An isoleucine on a helix of dephospho-CoA kinase from Candidatus Erwinia haradaeae marked a spot where both helices of a 69-residue minibinder met the target. None of the binders described here was made or assayed, and all structures and outcomes were computed.

Target sequence: MSYTVALTGGIGSGKSTVAHIFSNLGINVIDSDIIARQVLTPGQPDLLALHAYFGNDILMKNGFLNRIFLRDKICNSSNDREWINNLLHPTIRRIAYQQLLHSRSMWSLWVVPLLVENSLQNYVDRVLLVDVDPIIQLDRTMMRGNIQPEHIEKIMSIQADRFARISVADDIIDNSGSLDTLKTKVLALHKYYLSLAESRNKYLL

Starting binder sequence: MPRGLEEGTPAWRAARRRYLRAKLDIFQENAAEIGQFFAALSGDDDDSALFYFLPLSMYFADVAEALAQ

Folding the sequences together gives this model.
Amino acid sequence: MSYTVALTGGIGSGKSTVAHIFSNLGINVIDSDIIARQVLTPGQPDLLALHAYFGNDILMKNGFLNRIFLRDKICNSSNDREWINNLLHPTIRRIAYQQLLHSRSMWSLWVVPLLVENSLQNYVDRVLLVDVDPIIQLDRTMMRGNIQPEHIEKIMSIQADRFARISVADDIIDNSGSLDTLKTKVLALHKYYLSLAESRNKYLL
Amino acid sequence: MPRGLEEGTPAWRAARRRYLRAKLDIFQENAAEIGQFFAALSGDDDDSALFYFLPLSMYFADVAEALAQ
């Protein structure tokens, strides 16, 4: 298993942008968002299970997931949400672990938004936090979804707070600036993580 | 998060329970609204509801179980 850096941060921090920059530098990115999309394509066991549980309404005519129907069940039915969670969570976790295990890049990025909430910091070699001022979090999230600020503040209040995220981080990227500034910070961290990965490999048998 | 308290002490545990209870109450009172917010963020791409709201709801189910003990 390659040297593993967990990437975390709150809503609107820009984790996906940082992950994209690392990917362009040749790093394997293990991302539960991407895995979740893949495990619900036609022919996949979890889509077959959803079909068996919900019936034909969960599928579009072309056999793809009816995303509107699934979103309605997730949002409006706690029982259905719990059932869907118990189906998907083990599958996504297993696939994420397999991708980390078989990664061939010098180090791997594991995108873990709920790292602090689930106390996962001890399962990786290093924790990278993408951090922004809460006002910037709010503004970026509002523009992305055209959503009222009080709804976003409510979500931010139930996430792990900024202090808790900082306390577990080994490294912090401030993503309050320009994209060019962010790319420079990410490149510097990439070079540092390459050196950490090499040092670990030299001390292993 | 409880600050200024030694981790694992009775005072720390009591403060942590209040911290988690406050977050749990907000989530439970607003779960459908929060879920609909993540659905709105998804647009044509369904990731926010599936990737973030689902695991967030599982986390709070675990919190509720822990606080009931």
């Amino acid at each position: 298993m390659s040297y593993t850096v967990a990437l975390t941060g709150g809503i609107g921090s820009g984790k996906s942008t940082v992950a994209h920059i690392f990917s362009n530098l040749g790093i394997n990115v293990i991302d539960s968002d991407i895995i979740a999309r893949q495990v619900l394509t036609p022919g996949q066991p979890d889509l077959l299970a959803l079909h068996a549980y919900f019936g034909n309404d969960i599928l579009m005519k072309n056999g793809f997931l009816n995303r509107i129907f699934l979103r309605d069940k997730i949002c409006n039915s706690s029982n259905d949400r719990e059932w869907i969670n118990n189906l998907l969570h083990p599958t996504i976790r297993r696939i994420a672990y397999q991708q980390l295990l078989h990664s061939r890049s010098m180090w791997s990025l594991w995108v873990v938004p709920l790292l602090v909430e689930n106390s996962l910091q001890n399962y990786v070699d290093r924790v990278l936090l993408v951090d922004v001022d809460p006002i910037i979090q709010l503004d970026r999230t509002m523009m992305r979804g055209n959503i009222q600020p009080e709804h976003i503040e409510k979500i931010m209040s139930i996430q792990a707070d900024r202090f808790a995220r900082i306390s577990v981080a080994d490294d912090i990227i401030d993503n309050s600036g320009s994209l060019d500034t962010l790319k420079t910070k990410v490149l510097a961290l990439h070079k540092y993580y390459l050196s950490l990965a090499e040092s670990r490999n030299k001390y292993l048998l | 998060m409880p600050r200024g308290l030694e981790e694992g002490t009775p005072a720390w545990r009591a403060a942590r329970r209040r911290y988690l209870r406050a977050k749990l109450d907000i989530f439970q009172e607003n779960a459908a609204e929060i879920g609909q917010f993540f659905a709105a963020l998804s647009g044509d791409d369904d990731d926010s509801a599936l990737f973030y709201f689902l695991p967030l709801s599982m986390y709070f189910a675990d919190v509720a179980e822990a606080l009931a003990q």

That isoleucine, target I158, lay against binder K23, I26, F27 and F60. Binder helix 1 continued over target K154, I155 and I11, while helix 2 covered target I74, R81, N85 and L114. Each trial introduced swaps into the parent, meaning the best binder up to that point.

## Trial 1

Introduced into the binder, F27->I and Y52->N gave a predicted affinity that was severely compromised. In the parent, F27 on helix 1 rested against target I158, and Y52 on helix 2 lay against target P113, L114 and Q159, hydrogen-bonding to the last. The variant could not be placed reliably. Loss of aromatic packing may have contributed, but neither swap could be blamed individually.

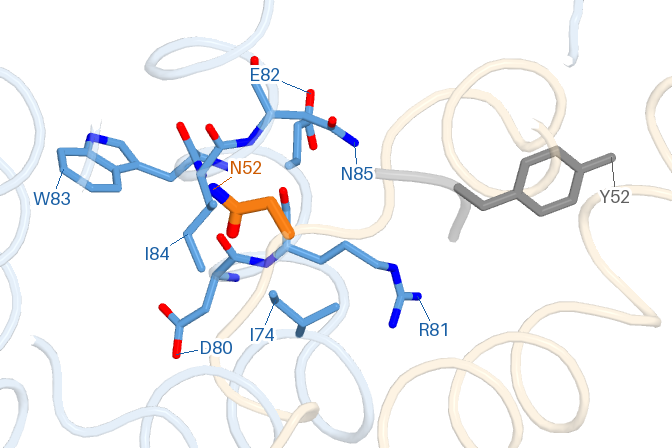
Y52->N, with the variant overlaid on the parent's pose, showing the old side chain in gray, the new one in orange and target residues, including I74, R81 and N85, in blue. These views use one predicted model apiece and draw its polar contacts as dashes; a bond that most other predictions lack is treated as absent in the text.

## Trial 2

Once E33->L was made, the binder was expected to grip the target about as tightly as the parent, which was retained. On helix 1, E33 had a hydrogen bond to target H151 and a salt bridge to target K154. Leucine kept only the packing against H151, suggesting that those polar bonds added little net binding energy.

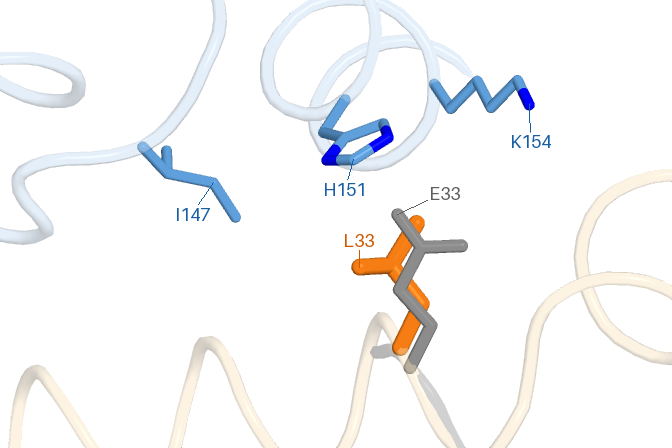
E33->L beside target I147, H151 and K154.

## Trial 3

P55->D made a predicted better binder than the parent and was carried forward. This helix 2 position only grazed the target, at N85 and L114 before and H89 and L114 afterward. Nearby, binder L54 gained contact with target R81, and binder S57 moved its hydrogen bond from target N85 to R81. Because proline lacks a backbone amide hydrogen, removing it may have let the helix settle more favorably.

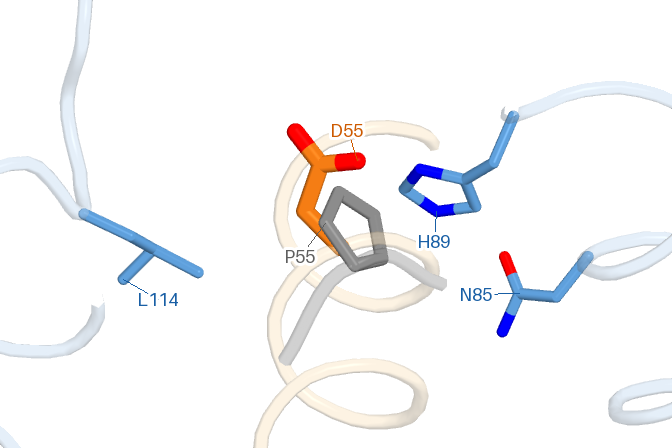
P55->D with target N85, H89 and L114.

## Trial 4

The variant carrying S48->H and M58->H was modelled as engaging the target about as strongly as the parent, and was not kept. Both helix 2 histidines inherited the earlier contacts, position 48 with target D33 and position 58 with target N85 and H89. The rings apparently offered little that serine and methionine had not.

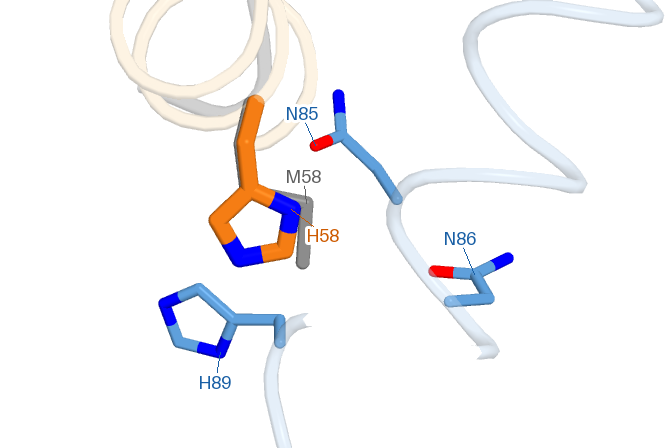
M58->H near target N85, N86 and H89.

## Trial 5

Introduced into the parent, F38->M produced no net change in computed binding and was set aside. Methionine met target I11 and I155 from helix 1 just as phenylalanine had. A flexible hydrophobic chain thus seemed able to stand in for the ring on this nonpolar surface.

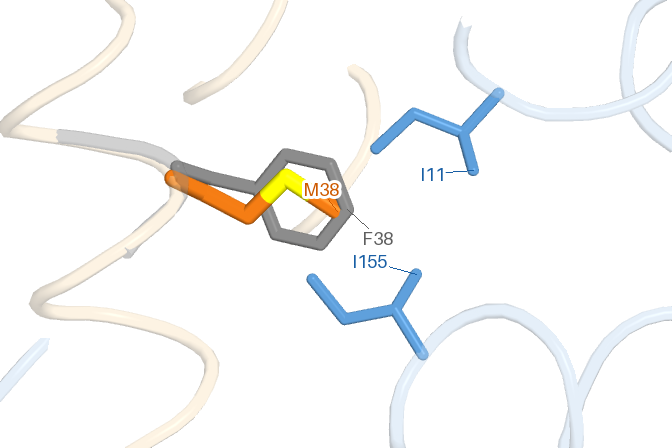
F38->M with target I11 and I155.

## Trial 6

The effect of Y59->H was to leave predicted affinity essentially unchanged, so tyrosine stayed. On helix 2, histidine preserved the contact with target E117 and added a hydrogen bond to target N118. Such a bond may barely repay the cost of stripping water from both partners.

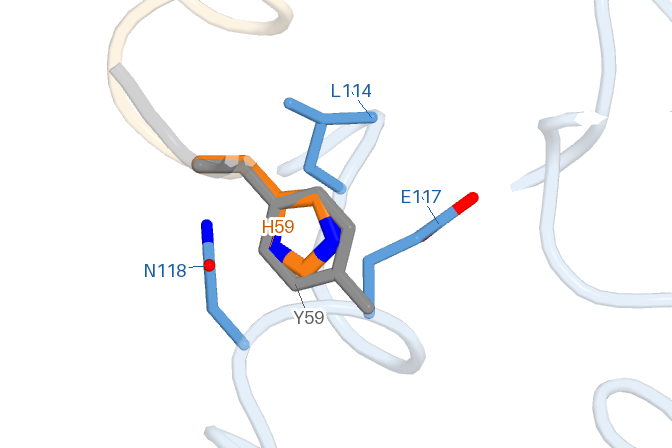
Y59->H beside target L114, E117 and N118.

## Trial 7

Placed together in the binder, F51->V and S57->Y gave a greatly reduced predicted affinity. On helix 2, valine kept the phenylalanine's contact with target A36 but not with target D33. Tyrosine lay against target R81 and E82 without the serine's hydrogen bond to R81, and binder L54 lost target I84. Lost packing at 51, added bulk at 57, or both could have been responsible.

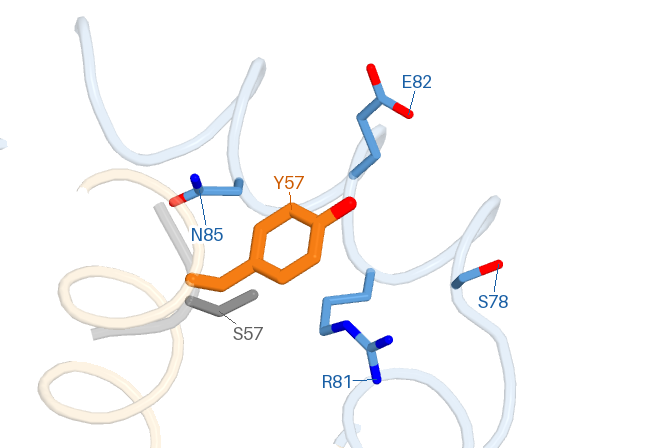
S57->Y with target S78, R81, E82 and N85.

## Trial 8

With F27->Y made, the modelled grip was about as tight as the parent's, and the swap was not adopted. Phenylalanine had rested on target I158, whereas tyrosine only brushed target I158 and R81. Farther along helix 1, binder A39, A40 and L41 gained packing, perhaps offsetting this and the backbone hydrogen bonds lost from binder M1 and G43.

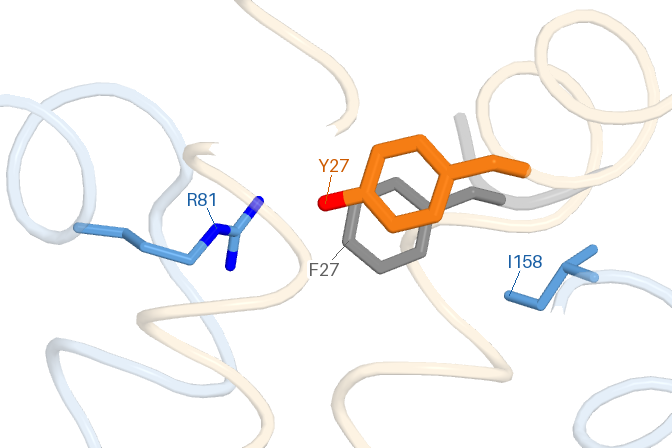
F27->Y with target R81 and I158.

## Trial 9

The variant carrying F37->T and Y52->E was predicted to engage the target more strongly than the parent, and replaced it. On helix 1, threonine kept target I147 and I155, gave up I11, T141 and I152, and added H151. On helix 2, glutamate kept target P113 but lost L114 and the hydrogen bond to Q159. Meanwhile, binder I34 reached target K154, binder A40 reached target I147, and binder Y19 gained a hydrogen bond to target D161. Smaller side chains may have allowed better overall seating, although neither swap was tried alone.

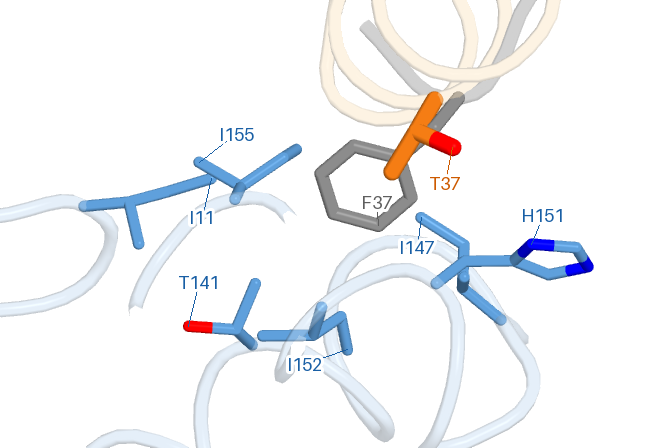
F37->T among target I11, T141, I147, H151, I152 and I155.

## Trial 10

Introduced into the new parent, Q36->Y produced no net change in predicted binding and was not retained. The helix 1 glutamine touched target C75 and hydrogen-bonded to target N76. Tyrosine did both, extended to target R71 and D72, and hydrogen-bonded to D72. The contacts did not explain why this broader footprint brought no benefit.

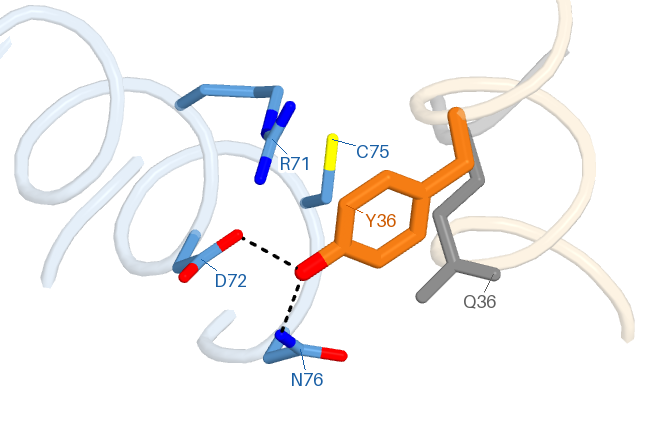
Q36->Y beside target R71, D72, C75 and N76.

## Trial 11

D47->E kept the computed affinity about where it was, and aspartate remained. Either acid formed a salt bridge from helix 2 to target R67, with the longer glutamate also lying against the arginine. The charge pairing appeared to tolerate either length.

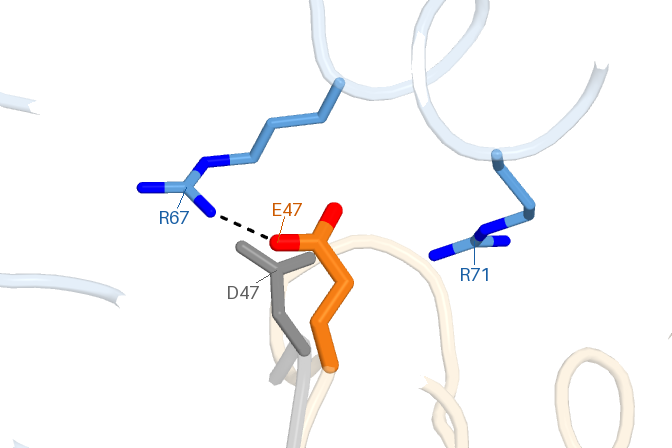
D47->E with target R67 and R71.

## Trial 12

Introduced into the binder, T37->E and F60->Y gave an expected affinity that was heavily compromised. Glutamate retained target I147, H151 and I155 and added a hydrogen bond to H151. On helix 2, tyrosine retained target I158 and bonded to its backbone. However, binder I34 lost target K154, and binder A40 lost target I147. Placing a charge or a hydroxyl against isoleucines may have cost more than the new bonds returned, though the two effects were not separated.

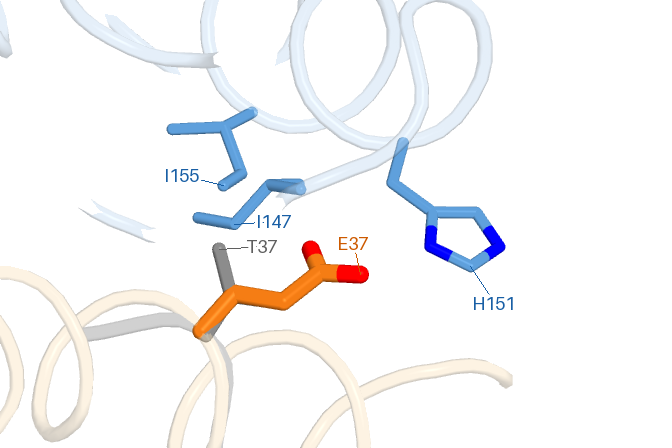
T37->E with target I147, H151 and I155.

## Trial 13

Once A32->G was made, the binder was predicted to hold the target about as tightly as the parent, which stood. On helix 1, alanine had only skimmed target C75 and N76, and glycine skimmed C75 alone. The methyl group presumably contributed little to the interface.

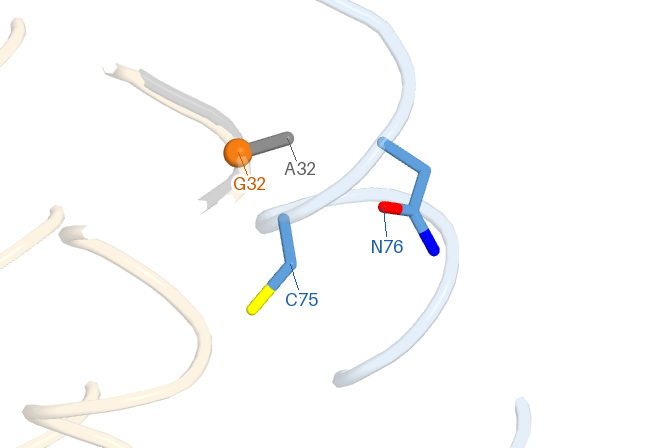
A32->G near target C75 and N76.

## Trial 14

N30->E with Y59->E made a far poorer binder than the parent, according to the prediction. N30 on helix 1 had leaned on and hydrogen-bonded to target K154, while Y59 had covered target L114 and E117. No dependable bound arrangement emerged for the variant. Repulsion between binder E59 and target E117 was plausible, since histidine had been tolerated there, but the swap at 30 could also have contributed.

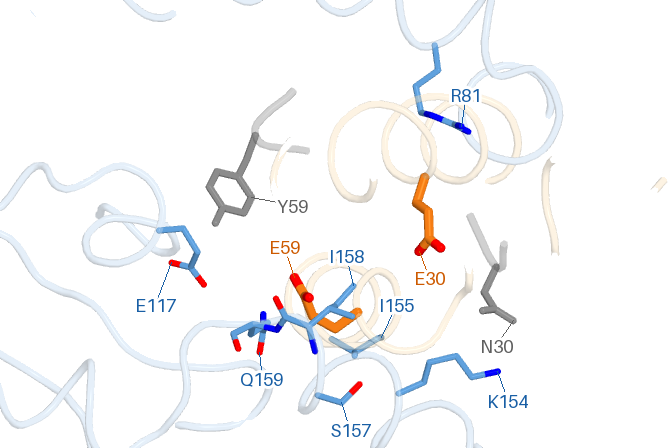
Y59->E and N30->E, overlaid on the parent's pose, with target residues including R81, E117, K154 and I158.

## Trial 15

The L56->I variant was computed to engage the target about as strongly as the parent and was not taken forward. On helix 2, leucine spanned target L114 and I158, while isoleucine reached only L114. Binder I34 picked up target I158 as binder F27 lost it, suggesting that nonpolar packing had largely been redistributed.

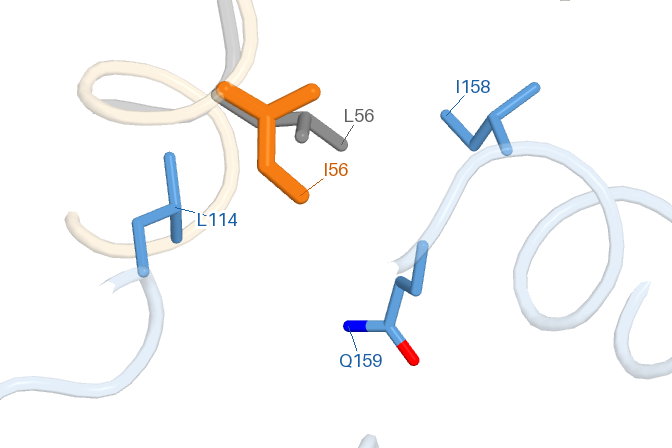
L56->I beside target L114, I158 and Q159.

## Trial 16

Introduced into the parent, F38->W and L41->K produced a loss in predicted binding. Tryptophan kept target I11 and I155 and added Q159. Near the end of helix 1, lysine kept target I11 and T141 but lost I147 and R144, including a backbone hydrogen bond to R144. A positive charge beside that arginine may have been unfavorable, although crowding by tryptophan could not be excluded.

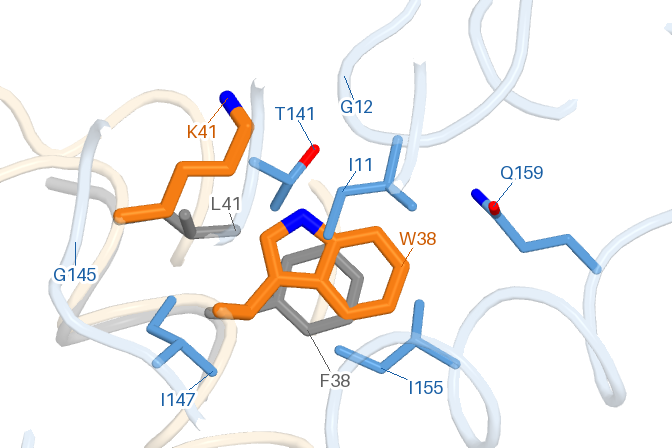
L41->K and F38->W with target residues including I11, T141, I147, I155 and Q159.

## Trial 17

Placed in the binder, I34->R gave a sharply diminished predicted affinity. The helix 1 isoleucine had nestled against target K154 and I155, and the arginine variant yielded no trustworthy pose. A long cationic side chain was probably ill suited to a site formed by a lysine and an isoleucine.

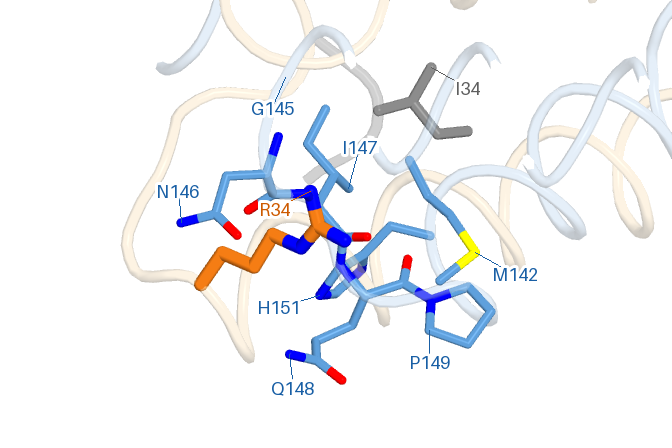
I34->R, overlaid on the parent's pose, with target residues including M142, I147, P149 and H151.

## Trial 18

Once F27->M and F60->L were made, the binder was expected to grip the target more loosely than the parent. Both phenylalanines had pressed against target I158, one from each helix, and their replacements scarcely reached it. Binder I34 also shifted from target K154 and I155 to I158. Thinner coverage of I158 by the pair was a likely cause, with the share of each swap unresolved.

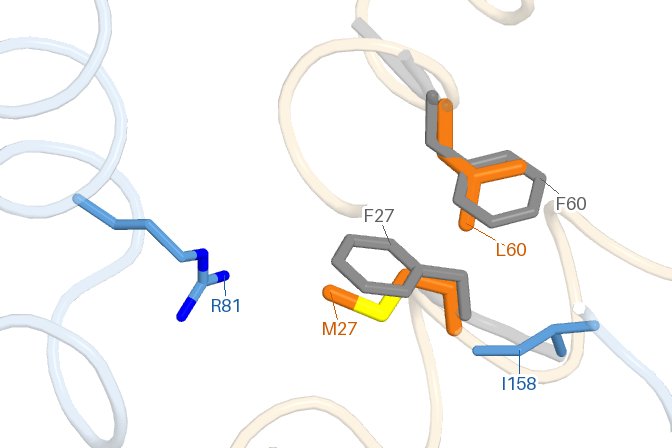
F27->M and F60->L with target R81 and I158.

## The resulting design

The best design was the trial 9 variant, which carried F37->T, Y52->E and P55->D. It was predicted to bind far better than the starting design, and its interface was modelled with confidence.

Final binder sequence: MPRGLEEGTPAWRAARRRYLRAKLDIFQENAAEIGQTFAALSGDDDDSALFEFLDLSMYFADVAEALAQ

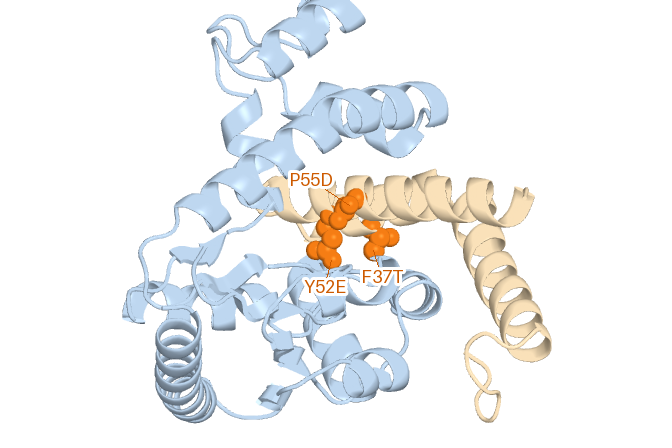
The whole final complex, with the target in pale blue, the binder in pale orange and the side chains that differ from the start as orange spheres.

The predictions favored nonpolar coverage of the target's isoleucines: binder F27 and F60 on target I158, binder I34 on target I155, and binder F38 and L41 on target I11. Methionine served equally at 38, as did tyrosine at 27. Helix 2 supplied further packing through binder L50, F53 and L54 around target I74, although these positions were never varied. The preferred binder also had aspartate instead of proline at 55, and a small threonine at 37 combined with glutamate at 52. It retained a neutral hydrogen-bonding residue at 30, a small one at 57, and an acid at 47 facing target R67.

Extra hydrogen bonds from binder positions 36 and 59 brought no predicted gain. The clearest thing to avoid was arginine at binder position 34. The predictions also disfavored, as pairs, F27->I with Y52->N, F51->V with S57->Y, T37->E with F60->Y, N30->E with Y59->E and, less severely, F38->W with L41->K and F27->M with F60->L. Overall, they favored well-fitted, uncharged side chains over the target's I11, I147, I155 and I158 surface.